Substitutions in a nanobody designed against a DUF1364 family protein

The starting design is a 125-residue nanobody (VHH) that sets all three of its CDR loops against the helices and loops of a DUF1364 family protein. All structures and outcomes here come from computational prediction and evaluation of the interface, not from measurement.

Target: MAIYRSKKWLAAVGQIERCVLCGAWGTQVAHRNEGKGMGLKTDDCATAALCVCCHESIDNGNKLNREERRHLMDRAIVLTVIEVARRGLVVPA

Starting design: QVQLQESGGGLVQAGGSLRLSCTTSGFTVDILRLSWFRQAPGEEREFVGEIHTLSGVTRYADSVKGRFTISRDNAKNTFYLQMNSLKTEDTAVYYCARIRVTIAGGRVVYTFDPWGQGTQVTVSS

This is the structural model for those sequences.
């Protein structure tokens, strides 16, 4: 079972300039955090365009429990996929 | 779903202070940006200020900057609007609202859903 890797997908996410959760300008490409402590990133399609504040709060924040962090990240991934598709940055083959 | 309820409004003399509360219920993790608005009779709703719930960063309309402060108490699921140095012009119904952000082809759309029911603030001279 291979982890999905796509430079094209990450570049598409990287073109989204505003945070999909809060609308702040300036984003990072954030992977869904699985296998904490193993150093592995999730599949490249499980990524979101997040500002530094949202990204840090979801990855390392003290204000959110694990369920809340997972919820926000998964929501961010869905919103990112929608925006990538709406801009035509990735299309089905 | 998210529900919002304002409280703490009332009559106060000019120069005085008042603290409004916005109590949240439901799935409150979905409240990522929360705004305060106000509406005077016969006027449109006016932005007062907002808070980013994860970072705590706030911003304010120029008309209230330096006088109003937004804060949050996660333990009580409550946001506050502290209003100092009140003026008669601050008389209005005050509302809290969740901001939802939608990005569509690079365009940012802000919608406010839900709104609270409002609380009246009256500043007398």
């Amino acid at each position: 079972m291979a982890i999905y890797r796509s430079k094209k997908w990450l570049a598409a996410v990287g073109q989204i300039e505003r945070c999909v959760l809060c609308g702040a300008w300036g984003t990072q490409v954030a992977h869904r955090n699985e296998g904490k402590g193993m150093g592995l990133k999730t599949d490249d399609c499980a990524t979101a365009a997040l500002c530094v504040c949202c990204h840090e709060s979801i990855d390392n924040g003290n204000k959110l429990n694990r369920e809340e962090r997972r919820h926000l990240m998964d929501r961010a991934i869905v919103l990112t996929v929608i925006e990538v598709a709406r801009r035509g940055l990735v299309v089905p083959a | 779903q998210v529900q919002l309820q304002e409280s703490g409004g009332g009559l106060v003399q000019a120069g005085g202070s008042l603290r409004l509360s916005c109590t949240t219920s439901g799935f409150t993790v979905d409240i990522l940006r929360l705004s305060w608005f106000r509406q005077a009779p016969g006027e449109e709703r006016e932005f007062v200020g907002e808070i980013h719930t994860l970072s705590g960063v706030t911003r304010y309309a120029d008309s209230v900057k330096g006088r109003f402060t937004i804060s949050r108490d996660n333990a009580k699921n409550t946001f506050y609007l502290q209003m100092n140095s009140l003026k008669t012009e601050d008389t209005a119904v005050y509302y809290c609202a969740r901001i939802r952000v939608t990005i569509a082809g690079g365009r940012v759309v802000y919608t406010f859903d839900p709104w609270g029911q409002g609380t009246q603030v009256t500043v007398s001279s």

Numbering is sequential along each chain and follows no antibody scheme. In CDR1, binder F27, V29 and L32 cover target L21, E68, H71 and L72, while binder D30 forms a salt bridge with target R75. CDR2 rests on target C22, C53, C54 and their surroundings, and CDR3 reaches target R18, V20, C22 and E83. Each design is compared with its parent, the best design up to that point, and all substitutions are in the binder.

V101I enlarges a CDR3 valine that lies against target C22. With it in place, the target is predicted to be engaged about as well as by the parent, which is retained. The isoleucine also reaches target L21 and L79, and its backbone hydrogen-bonds to target R75. Contacts lost by binder V29 and L54 may offset these gains.

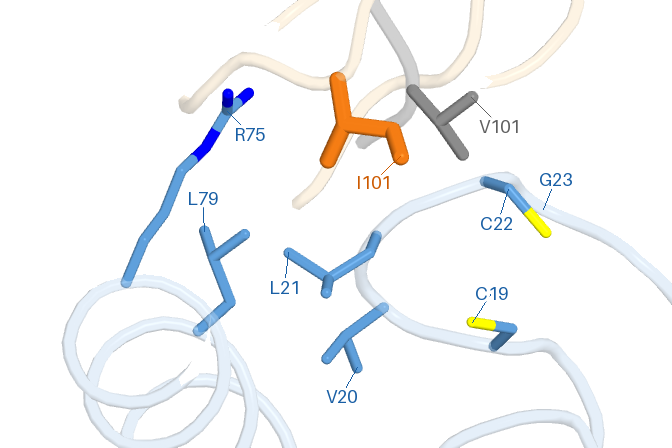
V101I near target L21, C22, R75 and L79, with the old side chain in gray, the new one in orange and target residues in blue. In every panel, a dashed line is a polar contact in that particular model; some don't hold up in repeat predictions, and the text doesn't count them.

T53Q alters a CDR2 threonine with no stable target contact. It gives a predicted affinity that is essentially conserved, and it is not kept. The glutamine only grazes target K63, probably too lightly to matter.

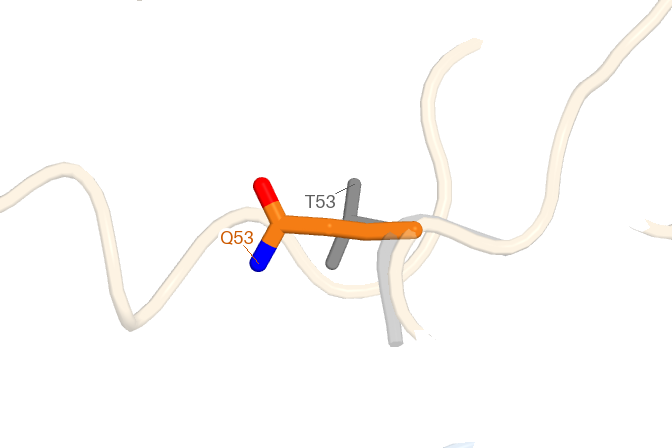
T53Q, with no target residue close enough to be drawn.

I103R puts a positive charge in place of a CDR3 isoleucine that touches target R18, V20 and E83. The variant is modelled as a compromised binder and is set aside. It cannot be placed reliably on the target, so its contacts are unknown. Loss of nonpolar packing, or repulsion from target R18, could be responsible.

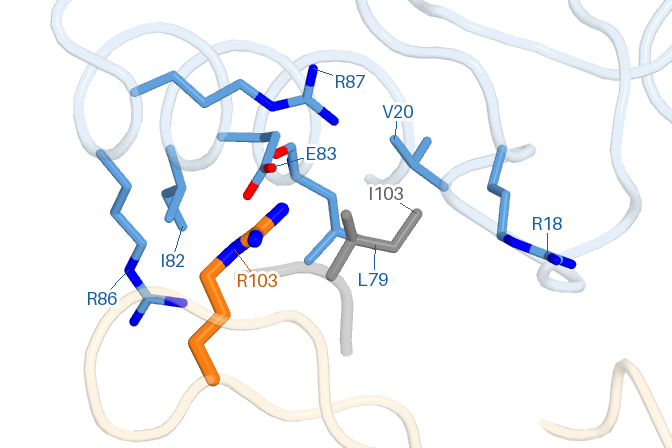
I103R laid onto the parent's pose, near target R18, V20, L79, I82 and E83.

S55N lengthens a CDR2 serine that sits against target C53. Upon this substitution, the complex is expected to form about as readily, and the serine stays. Asparagine keeps the same contact, and its amide apparently finds no useful partner.

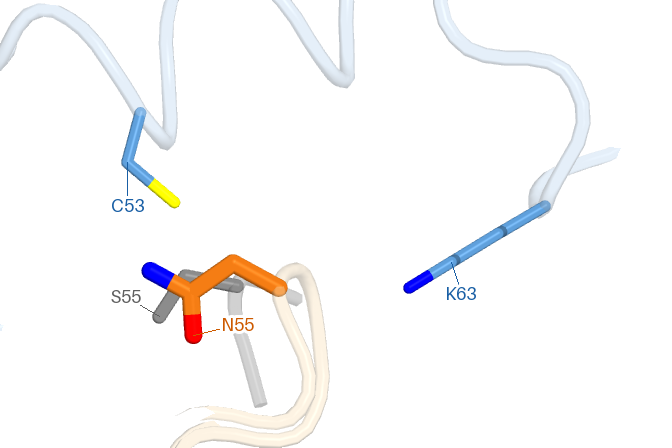
S55N beside target C53 and K63.

I99L moves the branch point of a CDR3 side chain that has no lasting contact with the target. If the binder undergoes this change, its complex is predicted to form more readily, and the design becomes the parent. The leucine only brushes target R18, C22 and G23, but the pose shifts. Binder H52 gains target C53 and C54, while binder V29 and L54 give up some packing and binder R33 comes close to target R18. The benefit probably arises from this reseating more than from the leucine's own contacts.

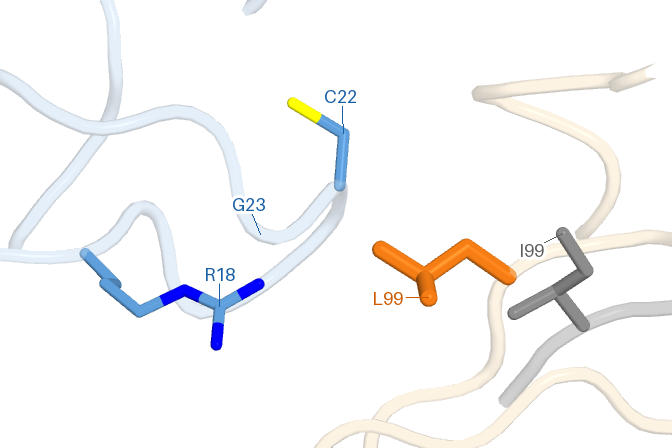
I99L near target R18, C22 and G23.

Y110N removes a CDR3 tyrosine that now lies on target R18 and G23 and hydrogen-bonds to the backbone of that arginine. With asparagine in place, modelled engagement is about as good as the parent's, and the tyrosine is kept. The new residue has no persistent contact and the pose moves. A regained salt bridge from binder D30 to target R75, and a hydrogen bond from binder K76 to the backbone of target K63, may compensate.

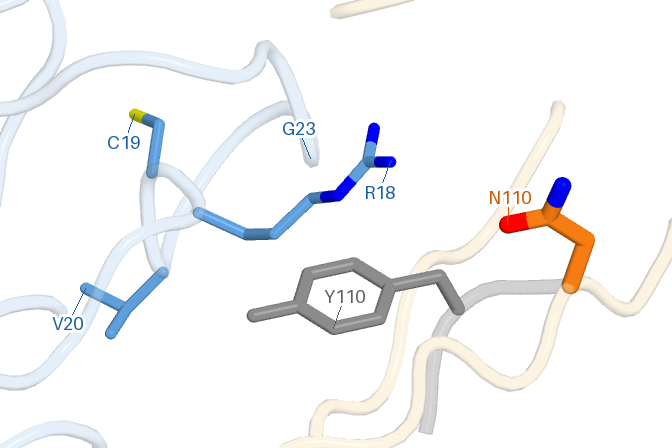
Y110N near target R18, C19, V20 and G23.

S55F places an aromatic ring where serine meets target C53. Predicted affinity is severely compromised, and the substitution is dropped. No dependable pose emerges, plausibly because the ring is too large for the space against the target helix.

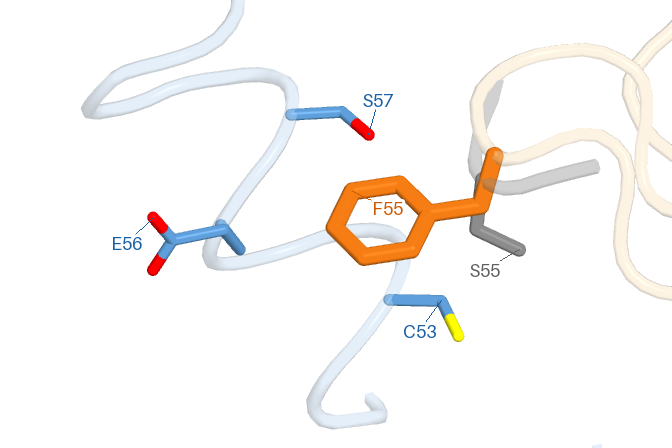
S55F beside target C53, E56 and S57.

R33V shortens a CDR1 arginine that hydrogen-bonds to the backbone of target C22 and sits near the like charge of target R18. The variant behaves as a weaker binder in the prediction, so the parent stands. Valine scarcely reaches target C22, binder H52 leaves target C53 and C54, and binder G106 loses its backbone hydrogen bond to target R86. These losses seem to outweigh any relief of repulsion.

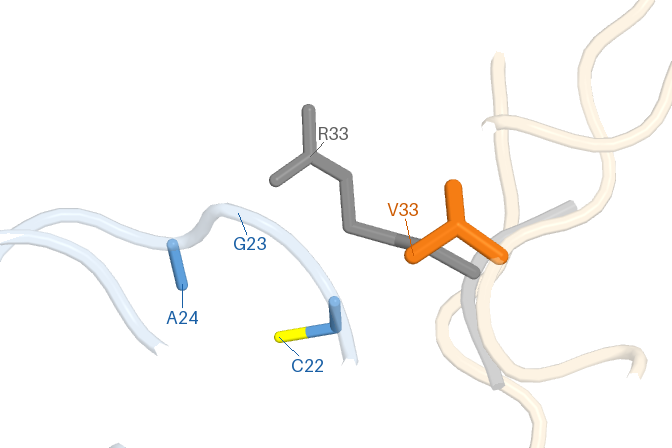
R33V near target C22, G23 and A24.

V101W replaces the CDR3 valine that, in this parent, contacts target V20 and L21 and makes a backbone hydrogen bond to target R75. The complex is predicted to form far less readily, and the valine stays. The variant has no reliable placement. Since isoleucine was tolerated earlier, the site likely has room for an extra methyl group but not for an indole.

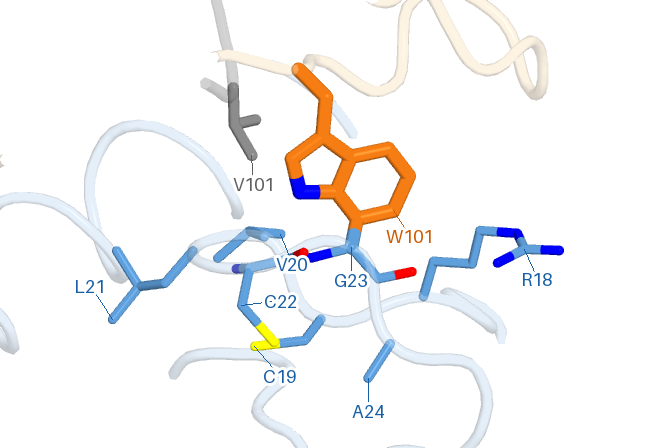
V101W beside the target loop from R18 to A24.

Y110F takes the hydroxyl from the tyrosine that covers target R18 and G23 and bonds to the target backbone. After this change the complex is expected to form about as readily, leaving the parent unchanged. The ring keeps its packing without the hydrogen bond, suggesting that the bond contributes little.

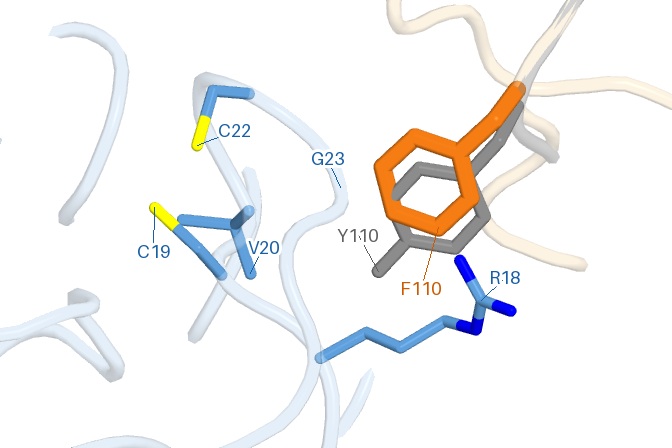
Y110F near target R18, C22 and G23.

S55A removes the hydroxyl of the serine facing target C53. With alanine in place, the target is predicted to be engaged better, and the substitution is carried forward with I99L. The contacts are unchanged and do not explain the gain. One possibility is that alanine avoids the cost of burying a polar group without a partner.

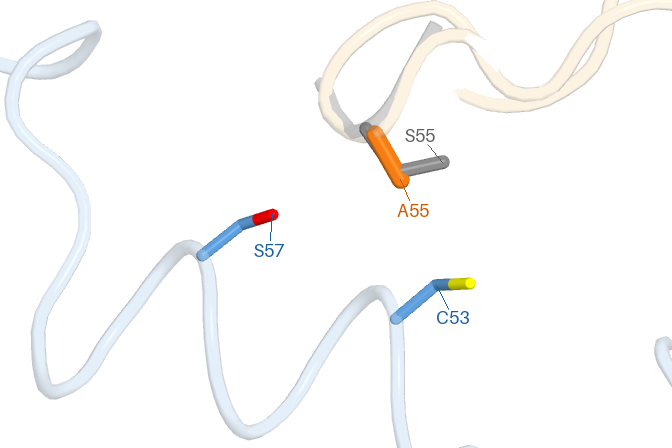
S55A beside target C53 and S57.

I103W enlarges the CDR3 isoleucine, which now rests on target L79 and I82. Computed affinity falls sharply, and the isoleucine is retained. Tryptophan touches target I82 and R86 but no longer L79, so this helical surface appears to suit a compact aliphatic group better.

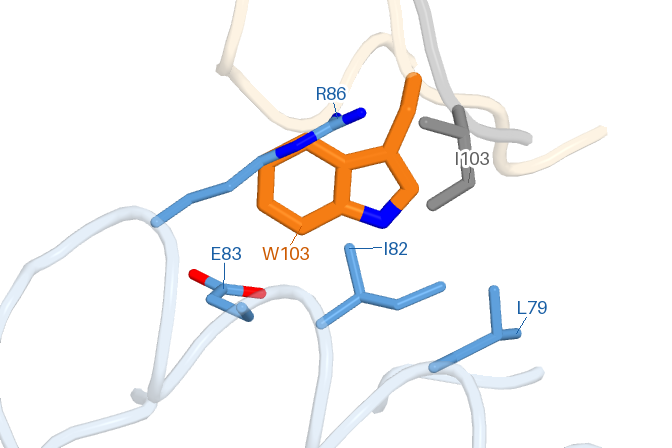
I103W near target L79, I82, E83 and R86.

V29Y and Y110D together replace a CDR1 valine on target E68 and L72 and the CDR3 tyrosine on target R18 and G23. The variant is modelled as a poorer binder, and neither change is kept. In a shifted pose, binder Y29 adds target H71 while binder F27 and D30 lose it, and binder D110 has no stable contact. Crowding in CDR1 or loss of the CDR3 ring could contribute, but the effects cannot be separated.

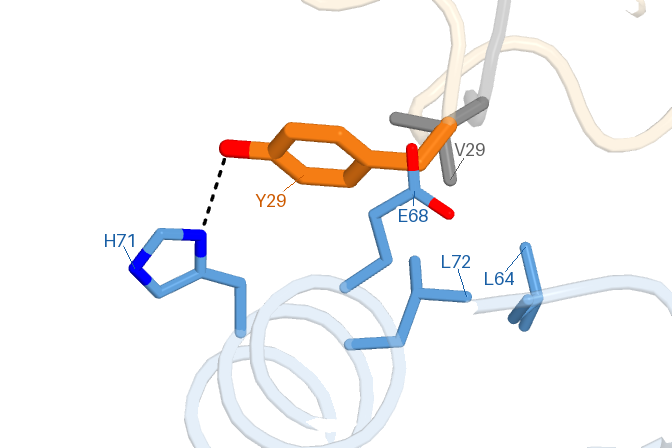
V29Y near target L64, E68, H71 and L72.

A55M and V108T change the alanine on target C53 and a CDR3 valine on target L79, I82 and E83. Upon these substitutions, the complex is expected to form far less readily, and both are discarded. No trustworthy pose is obtained. Methionine may crowd the helix, as proposed for phenylalanine, while threonine brings a hydroxyl to a largely nonpolar patch.

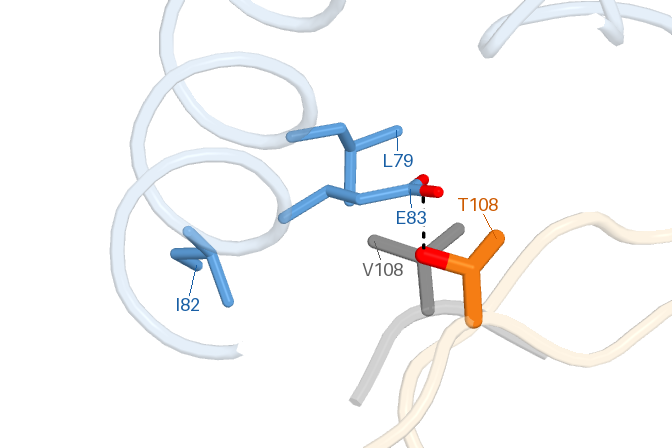
V108T near target L79, I82 and E83.

V108T and Y110H alter that same valine and the tyrosine on target R18 and G23. If the binder undergoes both, its complex is predicted to form less readily, so the parent remains. Threonine leaves the helical patch and only skims target R18, histidine makes no lasting contact, and binder V101 loses its hydrogen bond to target R75. Together, the more polar residues seem to loosen the hold of CDR3.

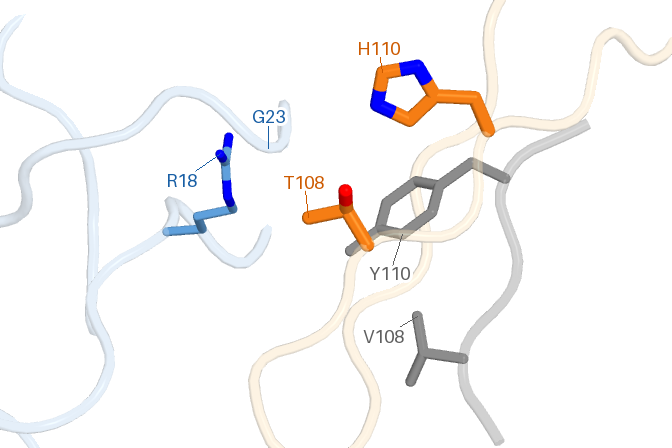
Y110H and V108T, with the parent laid onto the new pose and target R18 and G23 drawn.

V29L extends the CDR1 valine on target E68 and L72. With it in place, predicted engagement roughly matches the parent's, and the valine stays. Leucine meets the same partners while binder F27, D30 and L32 lose contacts with that helix, so the added bulk apparently brings no net benefit.

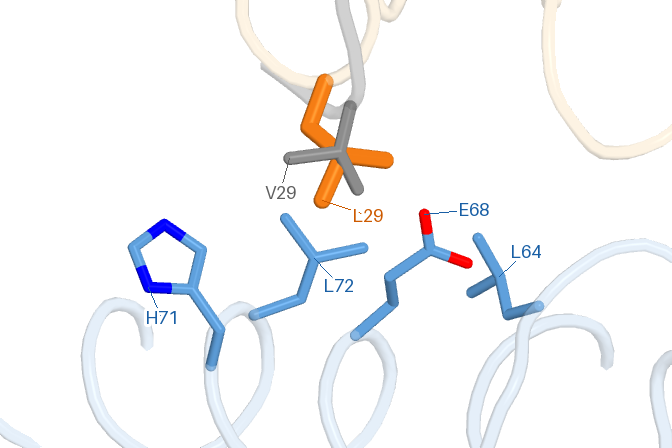
V29L near target L64, E68, H71 and L72.

R33M and T102S replace the CDR1 arginine, which touches and hydrogen-bonds to target C22 close to target R18, and a CDR3 threonine with no stable contact. The pair gives an improved predicted affinity and is carried forward. Methionine stays against target C22, which binder L32 now also reaches, and serine lightly touches target R75. CDR1 gives up some contact with target H71 and L72. Methionine may remove the repulsion while keeping a reach that valine lacked, although neither substitution is tested alone.

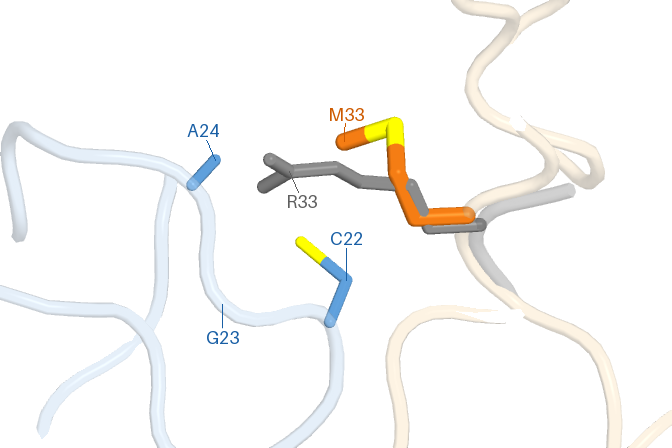
R33M near target C22, G23 and A24.

The best design overall carries R33M, S55A, I99L and T102S. It is predicted to bind far better than the starting design, and its interface is modelled with confidence.

Final design: QVQLQESGGGLVQAGGSLRLSCTTSGFTVDILMLSWFRQAPGEEREFVGEIHTLAGVTRYADSVKGRFTISRDNAKNTFYLQMNSLKTEDTAVYYCARLRVSIAGGRVVYTFDPWGQGTQVTVSS

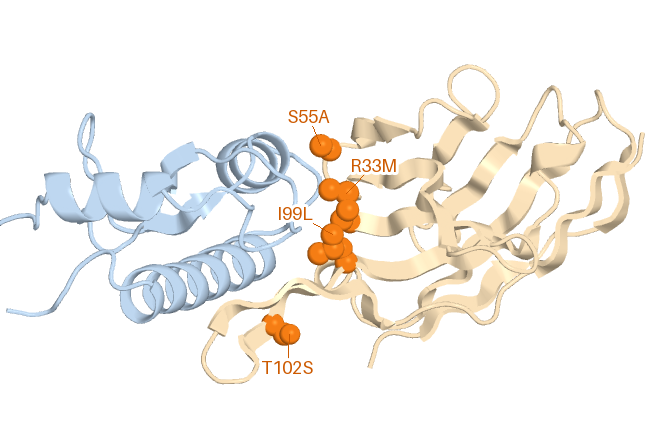
The final complex, with the target in pale blue, the binder in pale orange and the side chains of R33M, S55A, I99L and T102S as orange spheres.

The predictions favor a closely fitted, largely nonpolar interface. Binder L32, M33, H52, A55, V57 and V101 surround target V20, L21, C22, C53 and C54. Binder I103 and V108 cover target L79 and I82, while binder V29 lies on target E68 and L72 and binder L54 on target S57 and L64. Backbone hydrogen bonds from binder V101 and G106 to target R75 and R86 supplement this packing.

In the binder, the favored choices are a small side chain at 55, best of all alanine, leucine at 99, and compact aliphatic residues at 101 and 103. Paired substitutions suggest, less firmly, a long uncharged side chain at 33 and a nonpolar one at 108. There is some latitude at 29 (valine or leucine), 53 (threonine or glutamine) and 110 (tyrosine, phenylalanine or asparagine). The predictions disfavor bulky residues at 55, tryptophan at 101 or 103, arginine at 103 and valine at 33.